# Editing a minibinder against a Xenorhabdus periplasmic protein

The site on this periplasmic protein from Xenorhabdus poses a mixed chemical problem. Its strands display nonpolar side chains, while the neighboring loops offer charges and exposed backbone. A binder has to cover the greasy surface without leaving polar groups cut off from both water and partners.

Target sequence: MLKKIAAVLLFLSGVAGAAPNELGVYRDKNFNILATDGRYSCNIYPYSERTKDKTLDSLPVIGKSTLAIESDKHSDSKRMFVTFHNGTKIVTPFMLNLRKGSTENVYAMMTRDDIYILAIDEPVGVVAIIKREGKGDETSVTVAKCTLQN

Starting binder, 83 residues: MTILVSPEGLGVAWKIYKDKDSGDWILSSTQFHIDKDGKVISPPIEDEESKTKEDAEKKLERRIKRFKEYVELVKNLKKILKR

Modelled complex:
């Protein structure tokens, strides 16, 4: 009885990840995909009408940034601190959690001029998207794929 | 009042009204998300001022376009995240 119950309990335990992986991503005991708060090193990729349907692995790295993630104390909201290689800094407002699937988790917010997205996926890692309104038709889009710093 | 909701549940509500004190036309906006328990989560309201109703309405058209761009970004990100 006890031996069979122990085997079943071990099988049901599955993958119980409390510690984040090298990408900063983990699953809680309910298998939700989460990213640890902290600092991340990021590669920046192009985004345009010609590249929007392509995976990041098929695209060249065009820049670097750092990303810091901070959770709100009172909600399931997060904000981003992005520092680009040229020293430019962006601080987002707290973004709403829009998580909808068991393999991904998404935070997003729109302001007057900007769109902010923080996406978390187990095999890809942490992805930040910042779309900023430029003058006229000029719009800058930053797509950053990030890994946790030590 | 104009309300749009994305497939993943991010909503935005916009309202245009004339402020009696200033005489300006106000485009106010609120973002919200209704979670699985029915709880509404809203960030602070953002306002834009215009001297005419027509300018406020043009600003609203730009905000609707931006919301549609947001929806497309999230759709394309999900394609990226499949890998």
């Amino acid at each position: 009885m006890l031996k069979k119950i122990a085997a079943v309990l071990l099988f049901l335990s599955g993958v119980a990840g409390a510690a984040p992986n090298e990408l900063g991503v983990y699953r809680d005991k309910n298998f939700n995909i989460l990213a640890t708060d902290g600092r991340y090193s990021c590669n920046i990729y192009p985004y345009s009408e010609r590249t929007k349907d392509k995976t990041l692995d098929s695209l060249p790295v065009i820049g670097k940034s750092t990303l810091a993630i901070e959770s709100d104390k009172h909600s399931d909201s997060k904000r981003m601190f992005v520092t680009f290689h040229n020293g430019t800094k962006i601080v987002t407002p707290f973004m709403l959690n829009l998580r909808k699937g068991s393999t991904e988790n998404v935070y997003a917010m729109m302001t007057r001029d900007d769109i902010y997205i923080l996406a978390i996926d187990e095999p890809v890692g942490v992805v930040a998207i910042i779309k900023r309104e430029g003058k006229g038709d000029e719009t800058s889009v930053t797509v950053a794929k990030c890994t946790l710093q030590n | 009042m104009t309300i749009l909701v994305s497939p993943e549940g991010l909503g935005v509500a916009w309202k245009i009204y004339k402020d009696k004190d200033s005489g300006d036309w106000i485009l106010s906006s609120t973002q919200f998300h209704i979670d699985k328990d029915g709880k509404v989560i809203s960030p602070p309201i953002e306002d834009e001022e215009s001297k005419t109703k027509e300018d406020a309405e043009k600003k609203l058209e730009r905000r609707i376009k931006r919301f549609k761009e947001y929806v497309e970004l999230v759709k394309n990100l999900k394609k990226i995240l499949k890998r």

Every structure and every effect on binding described here comes from computation rather than experiment. Each mutant is built on the best design so far, the incumbent, and compared with it. Edited positions always belong to the binder.

## Y to M at position 70

What Y to M at position 70 does to predicted binding is improve it, so the mutant becomes the incumbent. On the binder's helix, tyrosine lies against target A108, M110 and I115. Methionine keeps M110 and I115 and trades A108 for M109, while binder V74 gains target I117. A flexible nonpolar chain may fit this patch better than a rigid phenol.

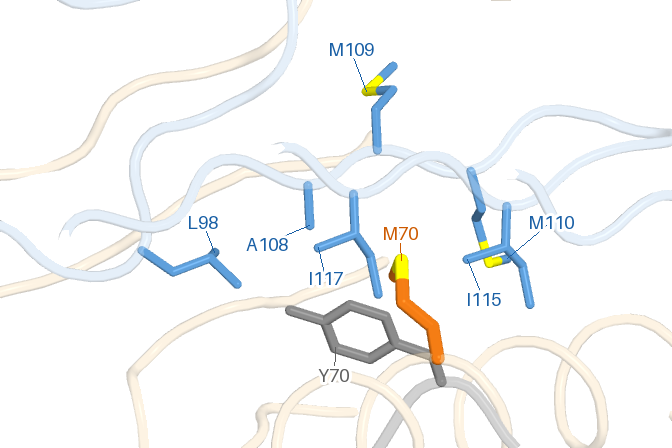
Y to M at position 70, old side chain gray and new orange, with target residues including A108, M109, M110 and I115 in blue. These views use one predicted model apiece and draw its polar contacts as dashes; the description keeps to bonds found in a majority of the models.

## E to D at position 8

Against this target, E to D at position 8 is predicted to be favorable, and it is kept. Either acid forms a salt bridge from this loop to target R99, so the local contact does not explain the gain. Elsewhere, binder R63 picks up target E133 and the backbone of R112.

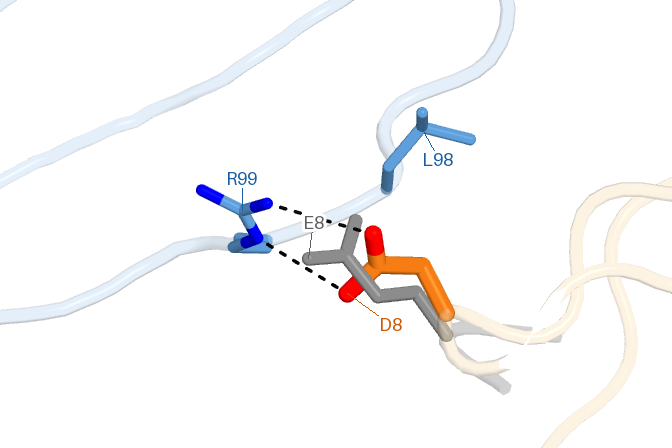
E to D at position 8, with target L98 and R99.

## L to I at position 10, I to V at 45, F to S at 67, R to M at 83

The computed effect of these edits is strongly unfavorable, and the incumbent stays. Positions 10 and 67 still touch target L98 and M110, respectively, though serine offers much less nonpolar surface than phenylalanine. Position 45 loses target T111, and position 83 exchanges a salt bridge with target D121 for contact with V124. No single edit can be blamed.

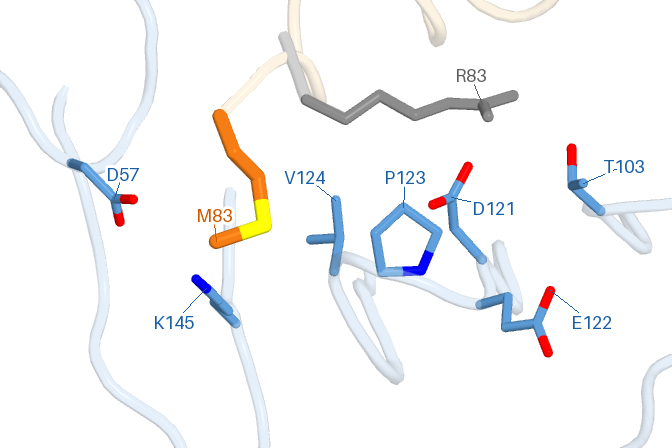
R to M at position 83, with target D121, E122, P123 and V124.

## A to G at position 13, M to Y at 70, V to L at 74, I to L at 80

If the binder acquires these edits, the complex is expected to be less stable, so they are dropped. Position 13 has no lasting target contact, 74 keeps its partners, and 80 loses target I129. Tyrosine at 70 adds a hydrogen bond to the backbone of target M109, yet the earlier comparison with methionine suggests it contributes to the decline.

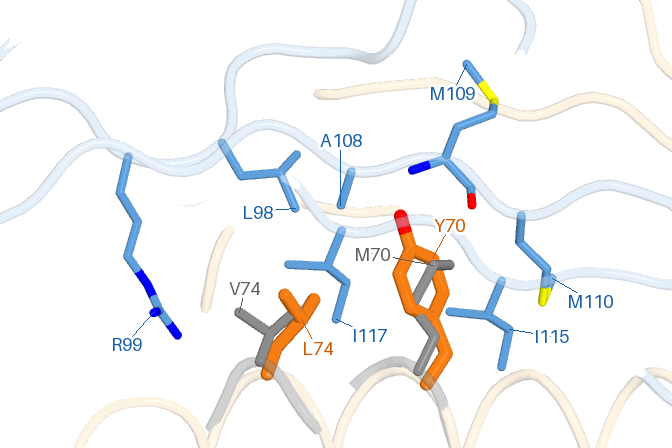
M to Y at position 70 and V to L at 74, with target L98, M109, M110 and I117.

## I to S at position 41, P to A at 43, R to L at 66

Together these edits improve predicted binding, and all are carried forward. Arginine at helix position 66 pairs with target E133 but also sits near the like charge of K131. Leucine instead rests against target M110, D113, D114 and I115, plausibly adding nonpolar burial and easing repulsion. On a binder strand, S41 grazes target L96 and A43 settles against M109, so the credit may be shared.

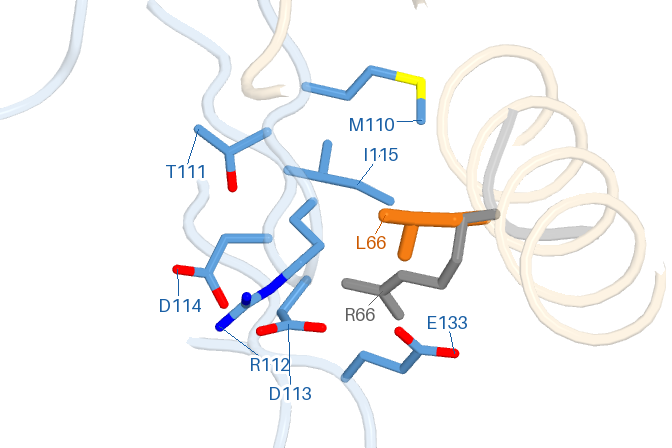
R to L at position 66, with target M110, D113, I115 and E133.

## S to F at position 41, M to G at 70, K to H at 78

For this combination, the prediction is strongly unfavorable, and the incumbent holds. Glycine at 70 gives up target M109 and M110 and scarcely reaches I115. It probably leaves a cavity and may loosen the helix, though its effect is not isolated. Binder F41 still only grazes target L96, and position 78 loses a faint contact with target E104.

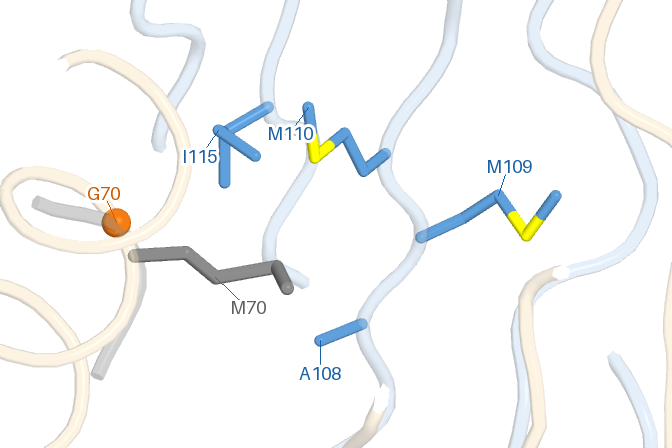
M to G at position 70, with target A108, M109, M110 and I115.

## D to E at position 8

The modelled effect of D to E at position 8 is essentially null, so aspartate stays. In this incumbent, binder D8 has no lasting partner. The longer glutamate restores the salt bridge to target R99, but such a pair may earn little where water competes for both charges.

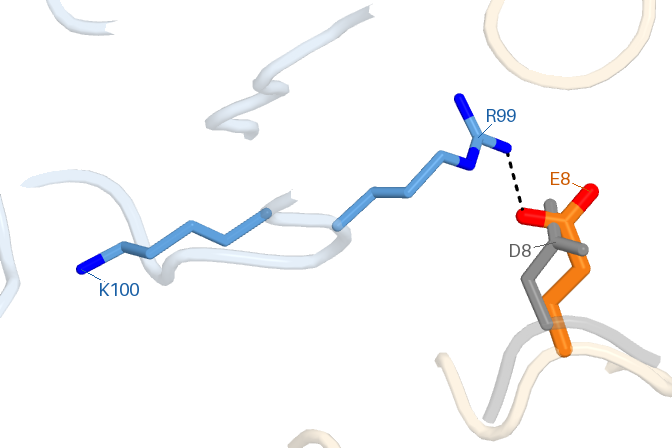
D to E at position 8, with target R99 and K100.

## K to G at position 82

With K to G at position 82, the complex is expected to be about as stable as before, and the edit is not kept. This loop position loses most of its contact with target T55, while binder R83 gains a salt bridge to target D121. The changes may be minor or may cancel.

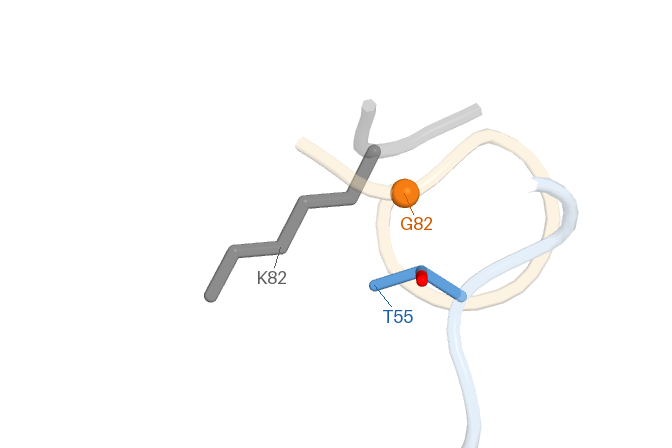
K to G at position 82, with target T55.

## V to W at position 12

V to W at position 12 sharply reduces predicted binding and is rejected. From its strand, valine just reaches target M110, whereas tryptophan presses against it. However, binder Q31 loses target L96 and its hydrogen bond to the A108 backbone, and binder I45 loses target M110. The large ring seems to disturb its neighbors' fit.

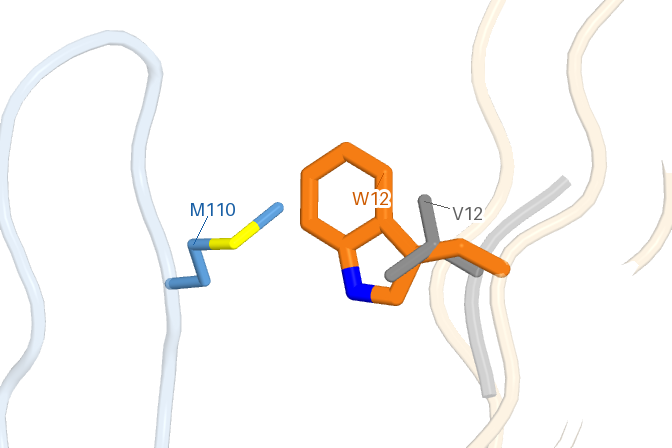
V to W at position 12, with target M110.

## H to R at position 33, L to R at 66, L to I at 73, V to L at 74

Against the target, this set is predicted to be unfavorable, and it is discarded. Arginine at 66 loses target M110, consistent with a preference for leucine there. Position 73 keeps target I117 and gains I129 but gives up Y47, I115 and K131, another possible cost. Positions 33 and 74 both stay against target L98.

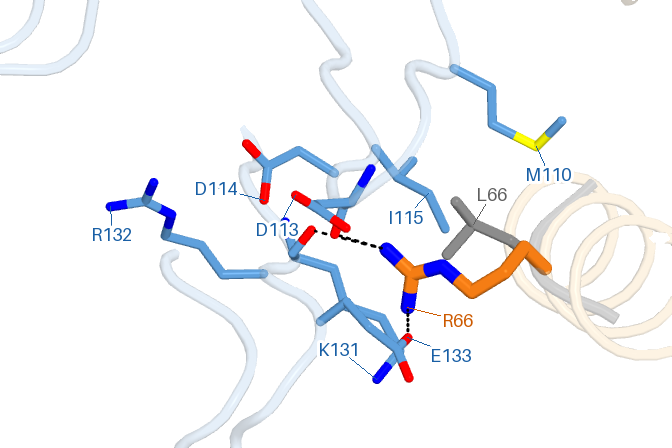
L to R at position 66, with target M110, I115, K131 and E133.

## R to Q at position 63

The computed effect of R to Q at position 63 is negligible, leaving the incumbent in place. Arginine on the helix leans against target R112, while glutamine hydrogen-bonds to the backbone of target T111 and R112. Those bonds may only repay the cost of displacing water.

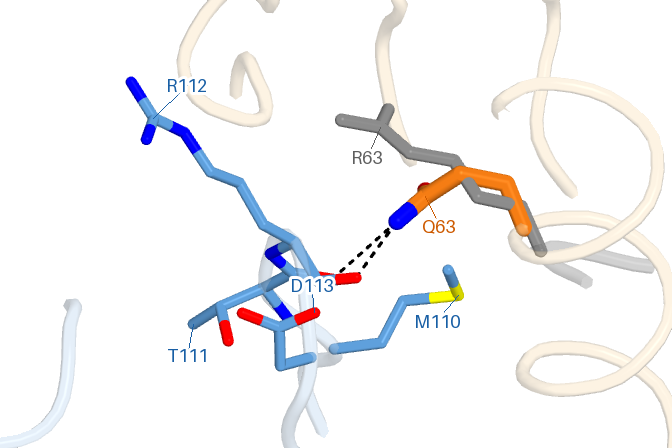
R to Q at position 63, with target T111 and R112.

## D to E at position 8, S to A at 28, K to D at 78

Assuming the binder takes these edits, the modelled complex is about as stable as before, so none is adopted. Binder E8 again pairs with target R99, position 28 has no lasting target contact, and 78 loses only its light touch on target E104.

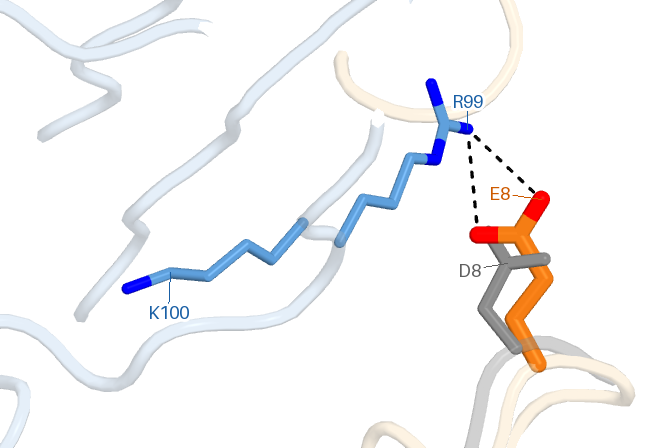
D to E at position 8, with target R99 and K100.

## I to V at position 80

What I to V at position 80 does to predicted binding is essentially nothing, and isoleucine stays. The shorter side chain, late in the helix, retains target Y47 and I129 but loses V143, which suggests that last contact is dispensable.

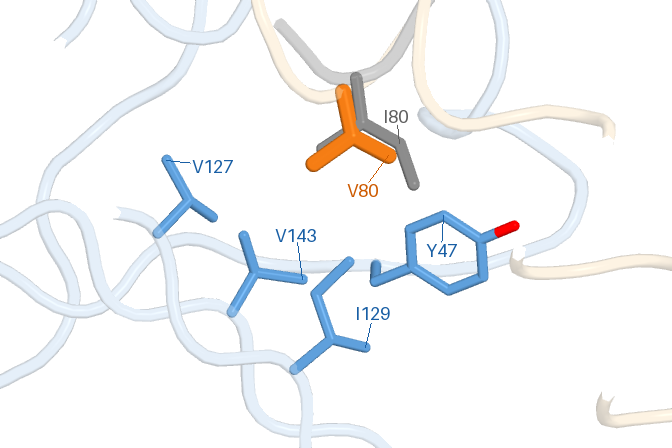
I to V at position 80, with target Y47, I129 and V143.

## R to F at position 62

For R to F at position 62, the prediction is no appreciable effect, and the incumbent stands. The ring lies against target E133, which arginine only brushes, but a carboxylate offers little hydrophobic reward. Binder E69 also comes near that same negative charge.

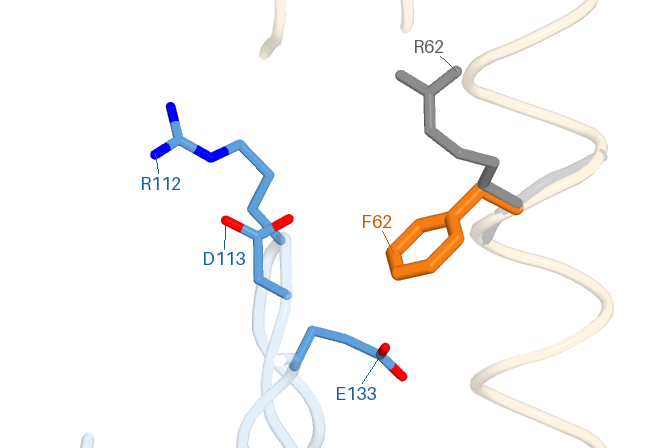
R to F at position 62, with target R112, D113 and E133.

## H to Y at position 33

H to Y at position 33 registers as neutral for computed binding and is not retained. Both rings reach from a binder strand to cover target L98, and the backbone hydrogen bond shifts from target N97 to L98. A new salt bridge between binder D35 and target R99 brings no evident net gain.

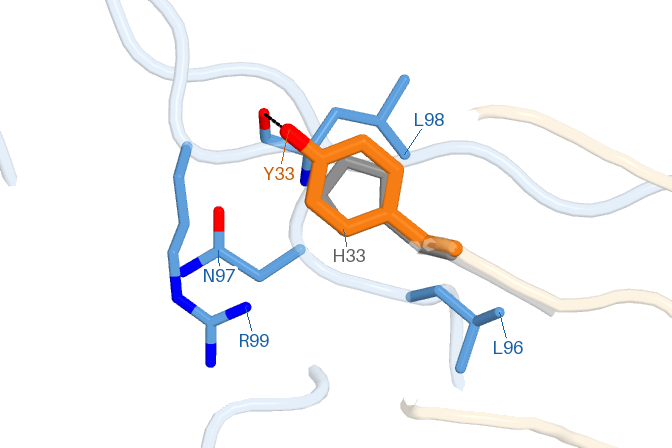
H to Y at position 33, with target N97, L98 and R99.

## D to E at position 8, R to Q at 63, M to F at 70

Given these edits, the complex is expected to remain about as stable, so the incumbent is unchanged. Phenylalanine keeps methionine's partners and adds target A108, while binder Q31 loses its hydrogen bond to that residue's backbone. Binder Q63 bonds to the backbone of target R112, and position 8 finds no lasting partner. A ring at 70 appears tolerable in this company.

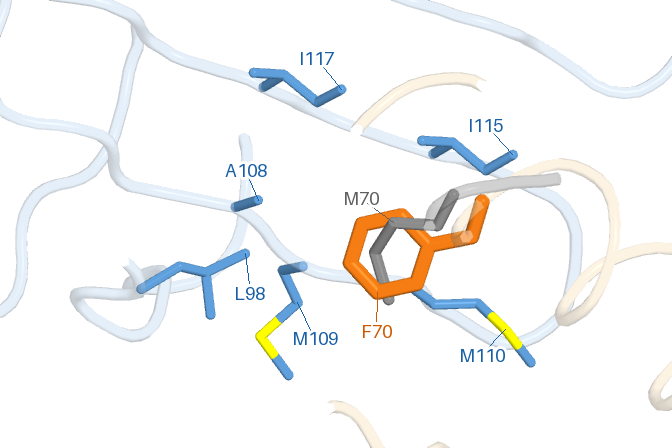
M to F at position 70, with target A108, M109, M110 and I115.

## D to E at position 8, R to Q at 63, K to E at 75, K to G at 82

This mutant improves predicted binding and becomes the incumbent. Binder E8 gains the salt bridge to target R99, binder Q63 bonds to the backbone of target T111 and R112, and binder G82 largely releases target T55. Position 75 has no lasting target contact, but neighboring N76 gains hydrogen bonds to target Y47 and the K52 backbone.

The edits at 8, 63 and 82 are each neutral alone, and the edit at 75 is never tried alone. The gain could come from that charge reversal or from the combination.

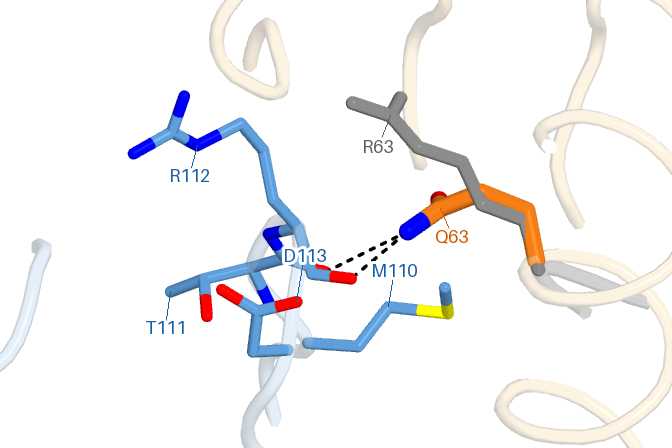
R to Q at position 63, with target T111, R112 and D113.

## L to E at position 66, V to Y at 74, R to N at 83

The predicted verdict on these edits is unfavorable, and they are dropped. Glutamate at 66 still touches target M110 and I115 but brings negative charge beside D113 and D114, a plausible penalty. Tyrosine at 74 trades target I117 for K100 and V106. Asparagine at 83 replaces salt bridges to target E104 and D121 with hydrogen bonds. Any of these could contribute.

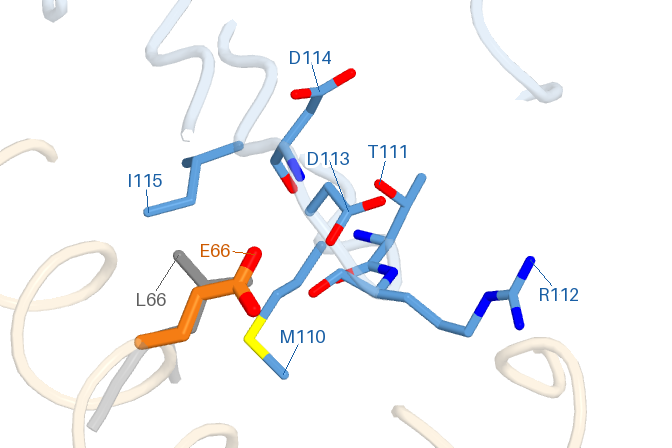
L to E at position 66, with target M110, D113, D114 and I115.

## The resulting design

The best design overall is the last incumbent, predicted to bind far better than the start, with a confidently modelled interface. It carries I to S at position 41, P to A at 43, R to Q at 63, R to L at 66, Y to M at 70, K to E at 75 and K to G at 82. Position 8 is back to glutamate.

Final sequence: MTILVSPEGLGVAWKIYKDKDSGDWILSSTQFHIDKDGKVSSAPIEDEESKTKEDAEKKLERQIKLFKEMVELVENLKKILGR

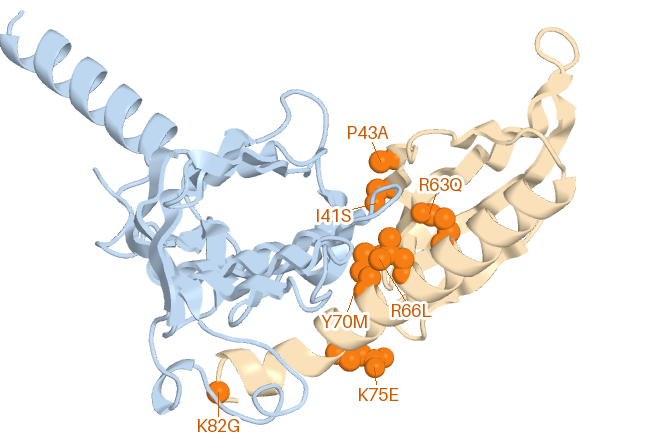
The final complex, with the target pale blue, the binder pale orange and side chains that differ from the start as orange spheres.

## What this target wants from a binder

The predictions favor a continuous nonpolar helix face. Binder L66, F67 and M70 gather around target M110, binder L73, V74 and L77 cover target I117, and binder I80 and L81 extend the patch to target Y47 and V127. At position 70, methionine is favored over tyrosine, and phenylalanine appears tolerable. Leucine is favored over a charged residue at 66, though that evidence comes only from combined edits.

Around this core, the favored design uses polar side chains at 31, 33, 63 and 76 to hydrogen-bond to the target's backbone, and charges at 69, 79 and 83 to form salt bridges. Single edits at 33, 62, 63, 80 and 82 change little, and an added polar contact does not reliably strengthen predicted binding.

The predictions argue most directly against tryptophan's bulk at position 12. Less directly, they disfavor stripping the large side chains from 67 or 70, or removing the positive charge at 83. They favor filling the nonpolar surface around target M110 without crowding it.